The target was a DUF1737 domain-containing protein from Geobacter.

Target sequence: MYRTILCSTGNPDHGQYVAVSPSAVAKVKSIEDAVTACREYISEWDLGGGNWCGDAGKVFLSDKLVARIAYNGKVLQEQ

Starting antibody Fv, numbered sequentially along each chain: VH: QVQLQESGPGLVAPSQSLSITCTVSGFSLTSSVVNWVRQPPGKGLEWLGMILVNGGTTYNSALKSRLSISKDNSKSQVFLKMNSLHTDDTARYYCARLLLLYLDYWGQGTTLTVSS VL: DIVLTQSPASLSASVGETVTITCRASGNLSLRLAWYQQKQGKSPQLLVYYISTLEDGVPSRFSGSGSGTQYSLKINSLQPEDFGSYYCQHMRNRLVTFGGGTKLEIK

Predicted structure:
């Protein structure tokens, strides 16, 4: 079971100094589902690339960081 | 402990207005989204609307002209108002917290009867 | 707007039987499907989210599946506490939709 961090960062360029969406941890069965969960979250809360920073899109397996999901959905593997 | 509790008038005459309060505890309305859902006796669930962190709202399109959702963050209260009541508005009214894309905690609900 | 059509509307079954409830959508839902159980006289409770992920504390005899426009909730070896109503749910663009429900009764 993978865990994907879904959150947002405020973008000061748009007057946002706090998160613009409710954060959660999604439990998913695969990295492909993690990508889908990130895309659905970005779309649902109308996030821009400047909102998708920090812990957003980090993917854990057994508490180990194994990947990050970029704003465009690309999987960035961890060594 | 996350809790939501609805309170309302119980019985209201047709054509009058409804006001129901959802009092929440164990989480903050400054970081959470709350939804209203109703259930007529013996029937299914009908979503009414939600109020976002920033106070923005969305509503069921069929009921939008009669609904208003607001909140008071400092009192941990969310309010549902509905105008021009009909007997068809008789239902149990719930508030529920949104987590991701689904409702993880529900109140016990409060029954509204619309009758002469 | 997405419409969710559940079937059957009602179902009678015995303890120990296996049942399947379906939820058909008017468009592709992606991962955006959840199932709720509502026991008689109680509030709904989340059972399944992201199509197939069980909420914590939900027995493994429940399973969700599906893709595209067709989704199912399966209950293996029914127990007395499983009787009640079941609802599928979708959310998109801050709009929530429930299926019409399936009432599961003791035969």

All structures were computed, and each change in binding reflects a model's prediction for that variant's interface, not a measurement.

## Variant 1: heavy 101 and light 30

Heavy Leu101→Phe in CDR-H3 was paired with light Ser30→Gly in CDR-L1. The leucine had rested against target Glu44, and the serine had hydrogen-bonded to target Glu40. With both swaps adopted, the target was predicted to be held more tightly, and this became the best design so far.

Phe101 found no stable partner and Gly30 only grazed Glu40. Light Leu31 gained a backbone hydrogen bond to Glu40, while light Arg32 lost its bond to that residue's backbone. Glycine may have let the loop settle differently against the target helix, but neither swap could be credited alone.

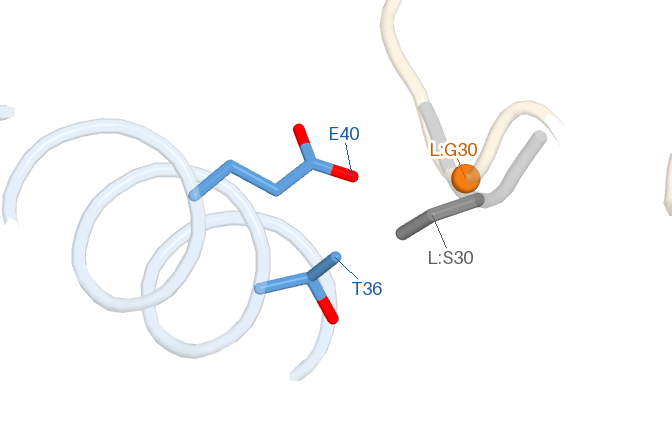
Light Ser30→Gly beside target Thr36 and Glu40, with the old side chain gray, the new one orange and the target's residues blue. Here and below, any dashes link polar atoms that lie close in one sampled model; the discussion ignores those that don't recur across predictions.

## Variant 2: light 53

Light Thr53→Glu replaced a CDR-L2 residue that only brushed target Lys27. If this swap was made, binding was expected to be poorer, so it was dropped.

The glutamate lay against target Met1 and Lys29 but formed no salt bridge. It may have paid the cost of shedding water without gaining a charge partner.

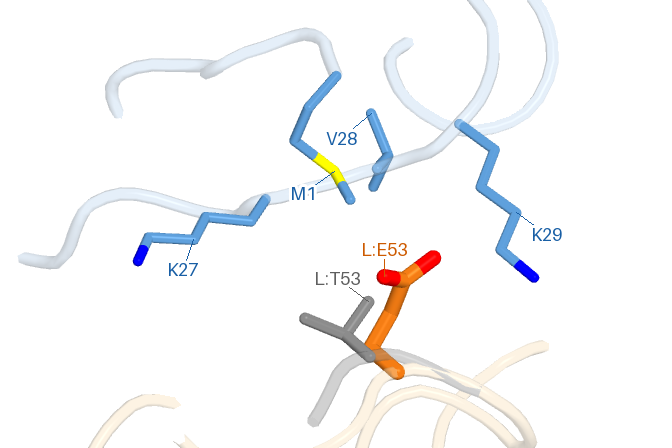
Light Thr53→Glu with target Met1, Lys27, Val28 and Lys29.

## Variant 3: light 92 and 94

Light Arg92→Ser and Arg94→Gly changed CDR-L3. Arg92 had little contact with target Glu44, whereas Arg94 hydrogen-bonded to it and leaned on target Trp45. With these swaps in place, the model suggested weaker binding, and neither was kept.

Ser92 stayed marginal, and Gly94 kept only its backbone bond to Glu44. Heavy Val33 and light Met91 reached Trp45, and heavy Leu100 reached target Tyr41, apparently without compensating. Removing two positive charges beside an acidic helix may have contributed.

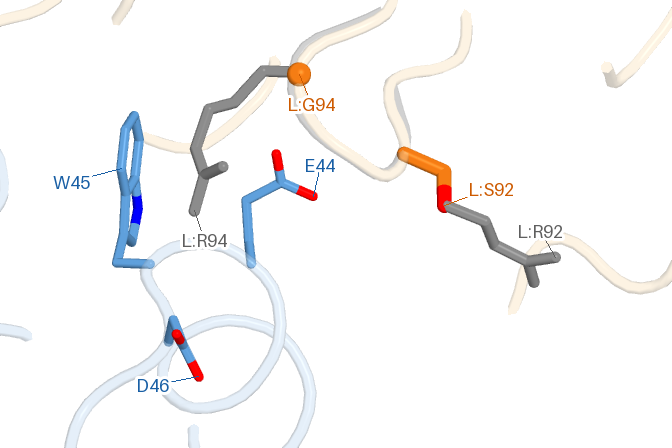
Light Arg94→Gly and Arg92→Ser with target Glu44, Trp45 and Asp46.

## Variant 4: light 31 and 94

Light Leu31→Phe came with light Arg94→Ser. Leu31, in CDR-L1, had sat against target Asp33, Thr36 and Ala37 and bonded to Glu40 through its backbone; Arg94 had engaged Glu44 and Trp45. The predicted hold on the target was weaker, and the pair was discarded.

Phe31 lost Ala37 and the Glu40 bond. Ser94 hydrogen-bonded to Glu44 but left Trp45. Despite new contacts elsewhere, either a poorly fitting ring or the shorter side chain could have been responsible.

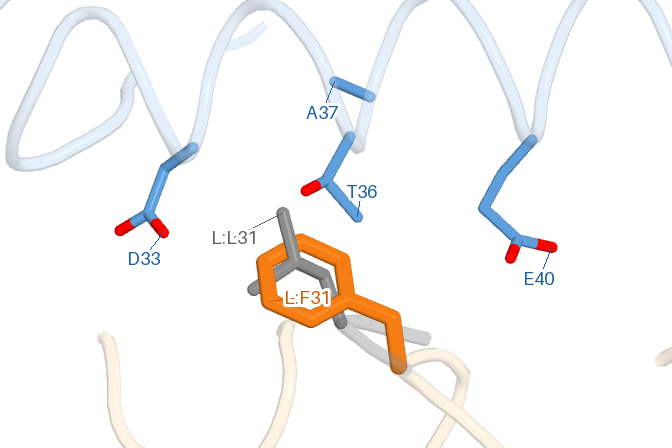
Light Leu31→Phe with target Asp33, Thr36, Ala37 and Glu40.

## Variant 5: heavy 98 and 99

Heavy Leu98→Val and Leu99→Phe altered CDR-H3 residues that touched target Trp45 and Ala24, respectively. Binding was expected to be poorer with these swaps, and both leucines stayed.

Each new residue kept the old partner, while heavy Val33 gained Trp45 and heavy Val53 gained target Val20 and Ser21. The contacts did not explain the decline.

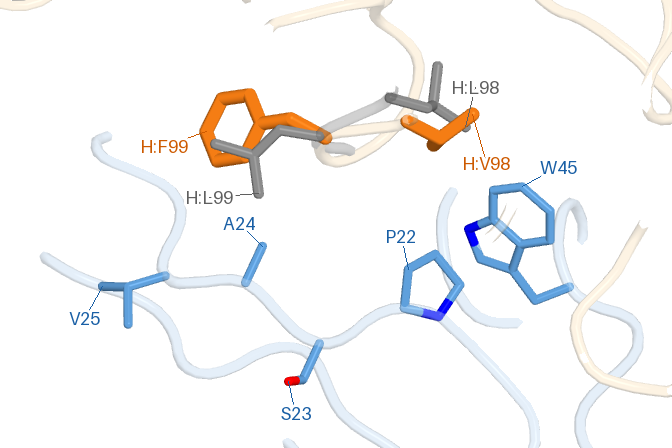
Heavy Leu99→Phe and Leu98→Val with target Pro22, Ser23, Ala24, Val25 and Trp45.

## Variant 6: light 52 and 53

Light Ser52→Leu and Thr53→Trp enlarged two CDR-L2 residues. The serine had hydrogen-bonded to target Lys29, and the threonine had skimmed Lys27. With both in place, the antibody was modelled as binding about the same, so the best design so far stood.

Leu52 lost the hydrogen bond and hardly met Lys29. Trp53 spread over target Met1, Lys27, Val28 and Lys29 and bonded to the Lys27 backbone. A gain at one position may have offset a loss at the other.

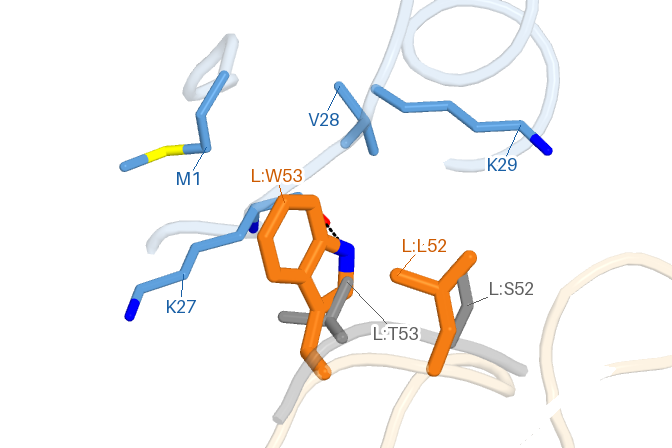
Light Thr53→Trp and Ser52→Leu with target Met1, Lys27, Val28 and Lys29.

## Variant 7: light 52

Light Ser52→Tyr, made alone, replaced the serine that bonded to target Lys29. Once it was adopted, the target was predicted to be held more tightly, and this variant became the best design so far.

Tyr52 covered target Met1, Val28 and Lys29 and hydrogen-bonded to both Asp33 and the Lys29 backbone. Light Thr53 also reached Met1, and heavy Leu100 traded target Ala26 for Tyr41. Tyrosine probably suited this mixed patch by offering a ring for the nonpolar surface and a hydroxyl for the polar groups.

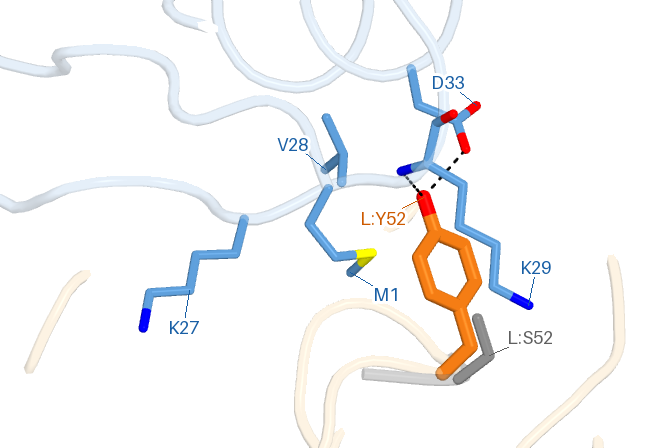
Light Ser52→Tyr with target Met1, Lys27, Val28, Lys29 and Asp33.

## Variant 8: light 52

Light Tyr52→Lys replaced the ring that spanned target Met1, Val28, Lys29 and Asp33. With this swap, binding was expected to be far poorer, and Tyr52 was retained.

The lysine made no lasting contact. Light Tyr50 lost Val28 and light Thr53 lost Met1, although light Asp56 formed a salt bridge with target Lys27. Loss of the ring probably loosened the neighboring residues, and target Lys27 and Lys29 may have repelled the added positive charge.

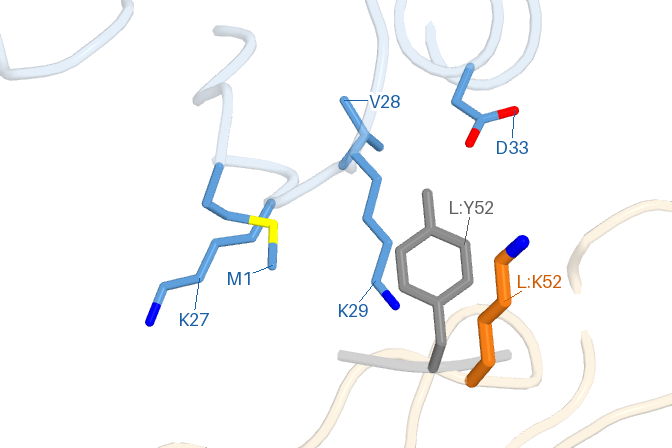
Light Tyr52→Lys with target Met1, Lys27, Val28, Lys29 and Asp33.

## Variant 9: heavy 99 and light 50

Heavy Leu99→Ile was combined with light Tyr50→Trp. Leu99 had touched target Ala24, and Tyr50, in CDR-L2, had bridged Ala26 and Val28 on a target strand and Ala37 on the helix. The model suggested that this variant bound worse, and it was set aside.

Ile99 nearly lost Ala24. Trp50 kept both its alanine partners but exchanged Val28 for target Leu6. Both swaps preserved hydrophobic character, so shape was the likelier problem.

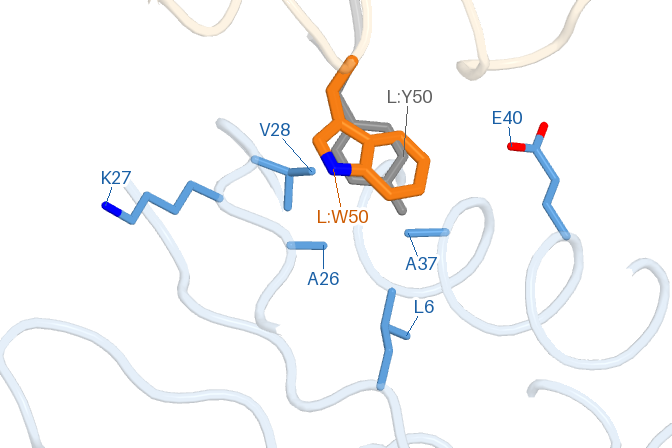
Light Tyr50→Trp with target Leu6, Ala26, Lys27, Val28, Ala37 and Glu40.

## Variant 10: light 32 and 50

Light Arg32→Lys accompanied light Tyr50→Asn. Arg32, in CDR-L1, had formed salt bridges with target Glu40 and Glu44, while Tyr50 had covered Ala26, Val28 and Ala37. Had these swaps been adopted, the predicted hold would have been weaker, so neither was carried forward.

Lys32 still touched Glu40 but bridged only to Glu44, and Asn50 merely skimmed the strand. Heavy Phe101 gained target Glu40, Tyr41 and Glu44. That apparently could not replace the tyrosine ring and arginine's broad charged group, which can span two carboxylates.

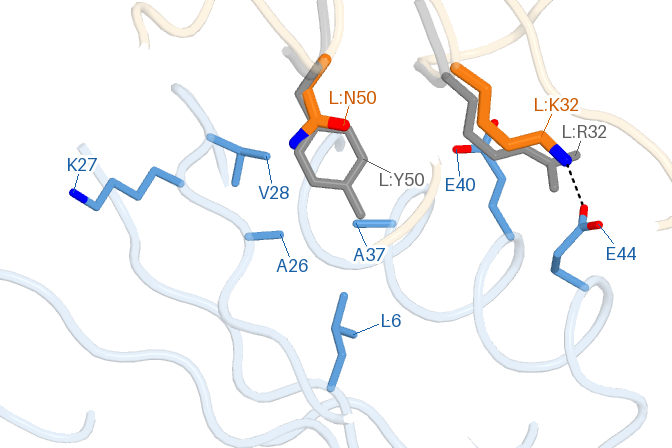
Light Tyr50→Asn and Arg32→Lys with target Leu6, Ala26, Lys27, Val28, Ala37, Glu40 and Glu44.

## Variant 11: light 31 and 94

Light Leu31→Tyr was made with light Arg94→His. Leu31 had fitted against the target helix from Asp33 to Glu40. Arg94 had engaged Glu44 and Trp45 and, in the best design so far, formed a salt bridge with target Asp46. Binding was expected to be far poorer, and both swaps were dropped.

The model could not place this antibody reliably, so no new contacts could be read. Crowding at position 31 and lost charge at 94 were possible causes.

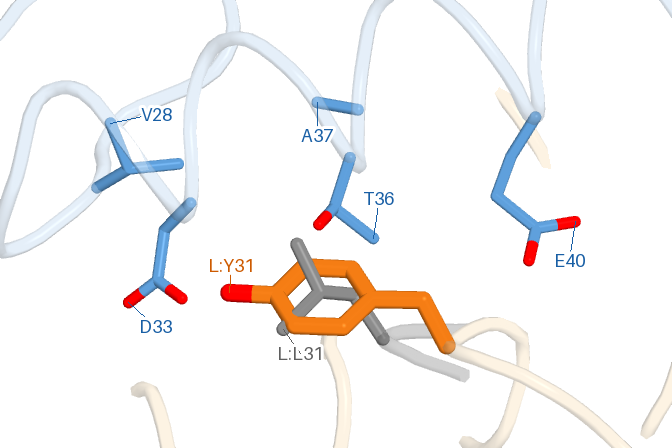
Light Leu31→Tyr with target Val28, Asp33, Thr36, Ala37 and Glu40.

## Variant 12: heavy 53 and light 50

Heavy Val53→Leu in CDR-H2 was paired with light Tyr50→Lys. The valine had no regular partner, whereas the tyrosine lay on target Ala26, Val28 and Ala37. With the pair in place, modelled binding was much worse, and neither was kept.

Leu53 reached target Ser21 and Pro22. Lys50 bonded to the Lys27 backbone but left the nonpolar patch, and light Leu31, light Tyr52 and heavy Leu99 each lost a partner. A charge probably suited that patch poorly, though its effect was not isolated.

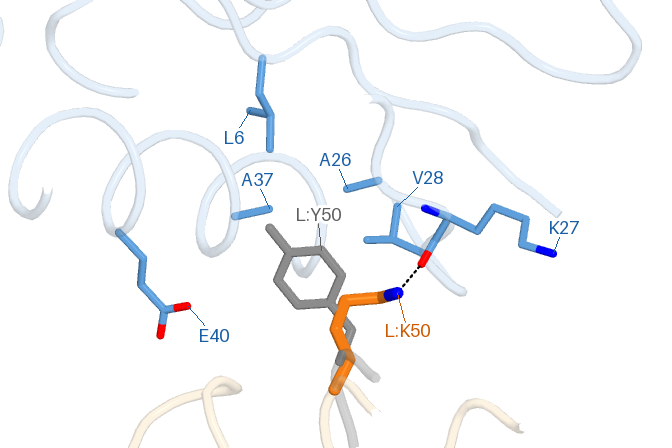
Light Tyr50→Lys with target Leu6, Ala26, Lys27, Val28, Ala37 and Glu40.

## Variant 13: light 52 and 91

Light Tyr52→Glu came with light Met91→Leu in CDR-L3. Tyr52 had contacted target Met1, Val28, Lys29 and Asp33, and Met91 had rested on Glu44. The target was predicted to be held more weakly, so the best design so far was unchanged.

Leu91 kept Glu44. Glu52 formed a salt bridge with Lys29 but gave up the other three partners, suggesting that one charge pair was worth less than the tyrosine's broad fit.

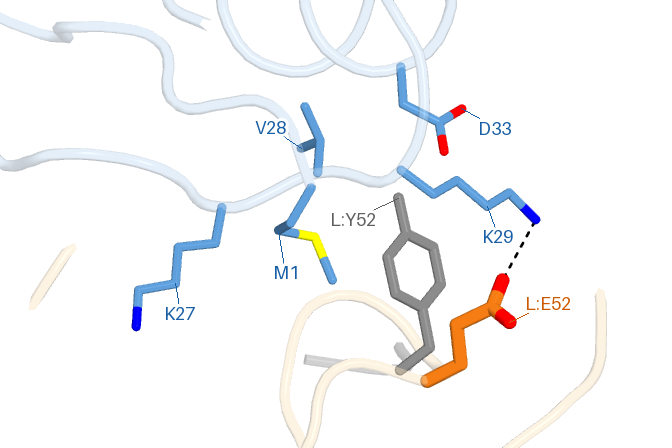
Light Tyr52→Glu with target Met1, Lys27, Val28, Lys29 and Asp33.

## Variant 14: light 31

Light Leu31→Phe was now tried alone, replacing the leucine against target Asp33, Thr36 and Ala37. If the swap was made, binding was expected to be poorer, and Leu31 stayed.

Phe31 kept its backbone bond to Glu40 but again lost Ala37, and light Tyr52 slipped off target Met1 and Val28. The ring seemed too bulky to sit close to the helix without disturbing CDR-L2, consistent with the earlier aromatic swaps here.

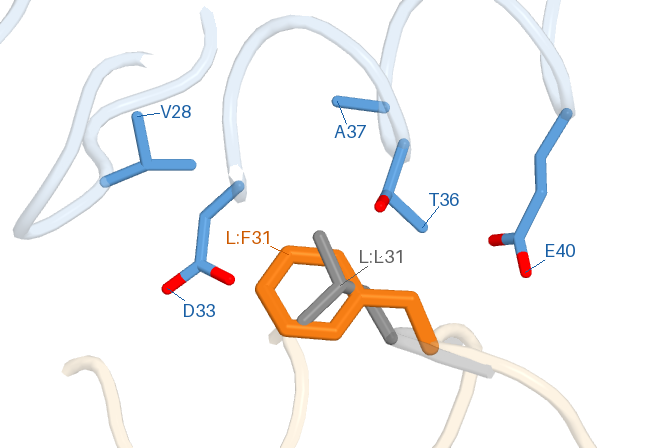
Light Leu31→Phe with target Val28, Asp33, Thr36, Ala37 and Glu40.

## Variant 15: heavy 33 and light 30

Heavy Val33→Lys in CDR-H1 was combined with light Gly30→Ser, which restored the starting residue. Val33 had touched target Pro22, and Gly30 had grazed Glu40. The model suggested far weaker binding, and the variant was abandoned.

Lys33 left Pro22 for target Trp45 and Glu44, forming a salt bridge with the latter. Heavy Leu52 and Leu98 lost Trp45, light Leu31 lost Ala37, and Ser30 did not recover its hydrogen bond. The lysine may have pulled the antibody out of position, though the serine could have contributed.

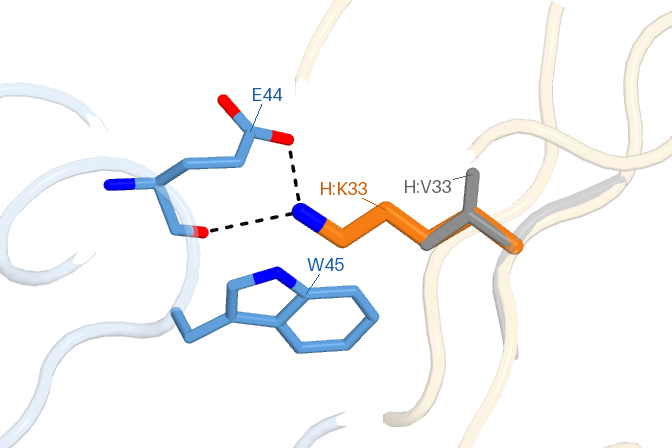
Heavy Val33→Lys with target Glu44 and Trp45, the old binder laid onto the new pose.

## Variant 16: light 52 and 92

Light Tyr52→Lys returned alongside light Arg92→Asn. Tyr52 had spanned target Met1, Val28, Lys29 and Asp33, while Arg92 had scarcely reached Glu44. The predicted hold was far weaker with these swaps, and both were discarded.

No trustworthy arrangement of the complex emerged. Lys52 alone had already caused a large predicted drop and was probably sufficient here, leaving the effect of Asn92 unknown.

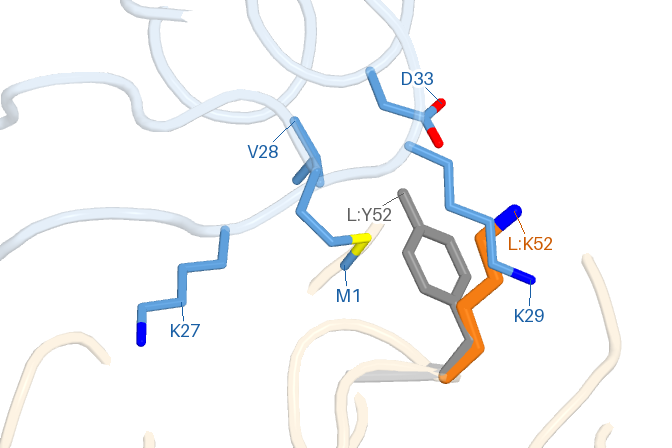
Light Tyr52→Lys with target Met1, Lys27, Val28, Lys29 and Asp33, the variant laid onto the earlier design's pose.

## Variant 17: light 91 and 94

Light Met91→Leu was paired with light Arg94→Gln. Both old residues had contacted target Glu44, and Arg94 had also reached Trp45 and Asp46. Binding was expected to be comparable, and the best design so far was retained.

Leu91 still rested on Glu44, while Gln94 kept only the backbone bond to it. The arginine side chain therefore seemed dispensable in this setting, hinting that the accompanying swaps mattered in the earlier losses involving position 94. The result also pointed to Glu52 as the main liability in variant 13.

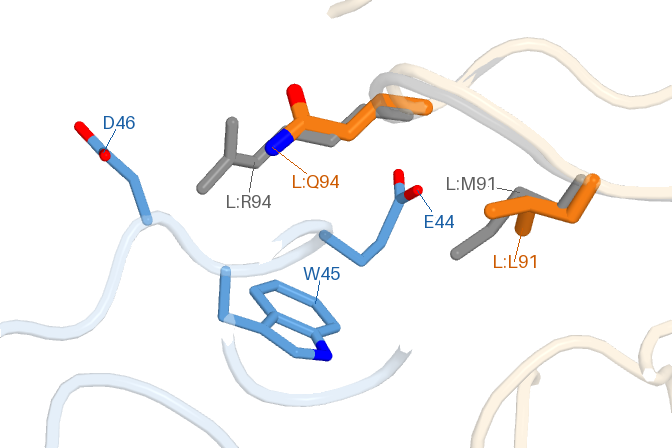
Light Arg94→Gln and Met91→Leu with target Glu44, Trp45 and Asp46.

## Variant 18: heavy 33 and 102

Heavy Val33→Met came with heavy Tyr102→Trp in CDR-H3. Val33 had touched target Pro22, and Tyr102 had no consistent target contact. With both in place, the antibody was modelled as binding better, and it became the best design so far.

Met33 reached both Pro22 and target Trp45, and heavy Phe101 gained Glu44. Heavy Leu52 and Leu98 lost Trp45, and heavy Leu99 lost Ala24. Methionine's flexible, uncharged chain may have suited the space between the two target rings. Trp102 stayed off the target but could have reshaped its loop, so the credit remained unassigned.

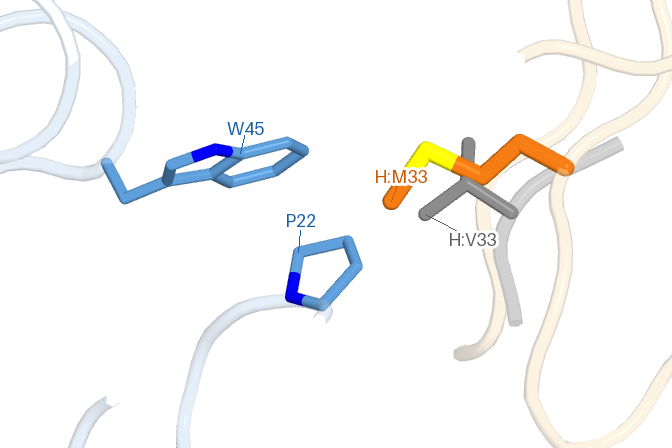
Heavy Val33→Met with target Pro22 and Trp45.

## The final design and what the target favors

Variant 18 was the overall best, with a confidently modelled interface and far better predicted binding than the start. It carried heavy Val33→Met, Leu101→Phe and Tyr102→Trp, and light Ser30→Gly and Ser52→Tyr.

Final sequence: VH: QVQLQESGPGLVAPSQSLSITCTVSGFSLTSSMVNWVRQPPGKGLEWLGMILVNGGTTYNSALKSRLSISKDNSKSQVFLKMNSLHTDDTARYYCARLLLFWLDYWGQGTTLTVSS VL: DIVLTQSPASLSASVGETVTITCRASGNLGLRLAWYQQKQGKSPQLLVYYIYTLEDGVPSRFSGSGSGTQYSLKINSLQPEDFGSYYCQHMRNRLVTFGGGTKLEIK

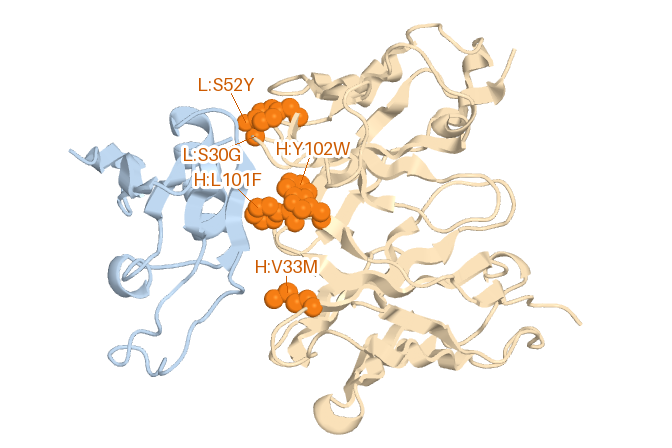
The whole final complex, with the target pale blue, the binder pale orange and the side chains that differ from the start as orange spheres.

The predictions favored tyrosine at light 52, packing and hydrogen-bonding around target Met1, Val28, Lys29 and Asp33; this was the only gain traced to a single swap. They also favored leucine at light 31, close to target Ala37. Paired swaps supported, less directly, tyrosine at light 50 over the nonpolar patch and arginine at light 32 between target Glu40 and Glu44.

On the heavy chain, the preferred design used hydrophobic side chains: Met33 against target Pro22 and Trp45, Phe101 against Glu40 and Glu44, and Leu100, never varied, against Leu6, Ala24 and Tyr41. Light 93 and 94 held target Glu44 through backbone bonds, and leucine at light 91 was tolerated together with glutamine at 94.

The predictions argued against rings at light 31, charges at light 52 and glutamate at light 53. Lysine at light 50 or heavy 33 was also disfavored, though seen only in pairs. Overall, they favored well-fitted packing supported by hydrogen bonds over new salt bridges gained at its expense.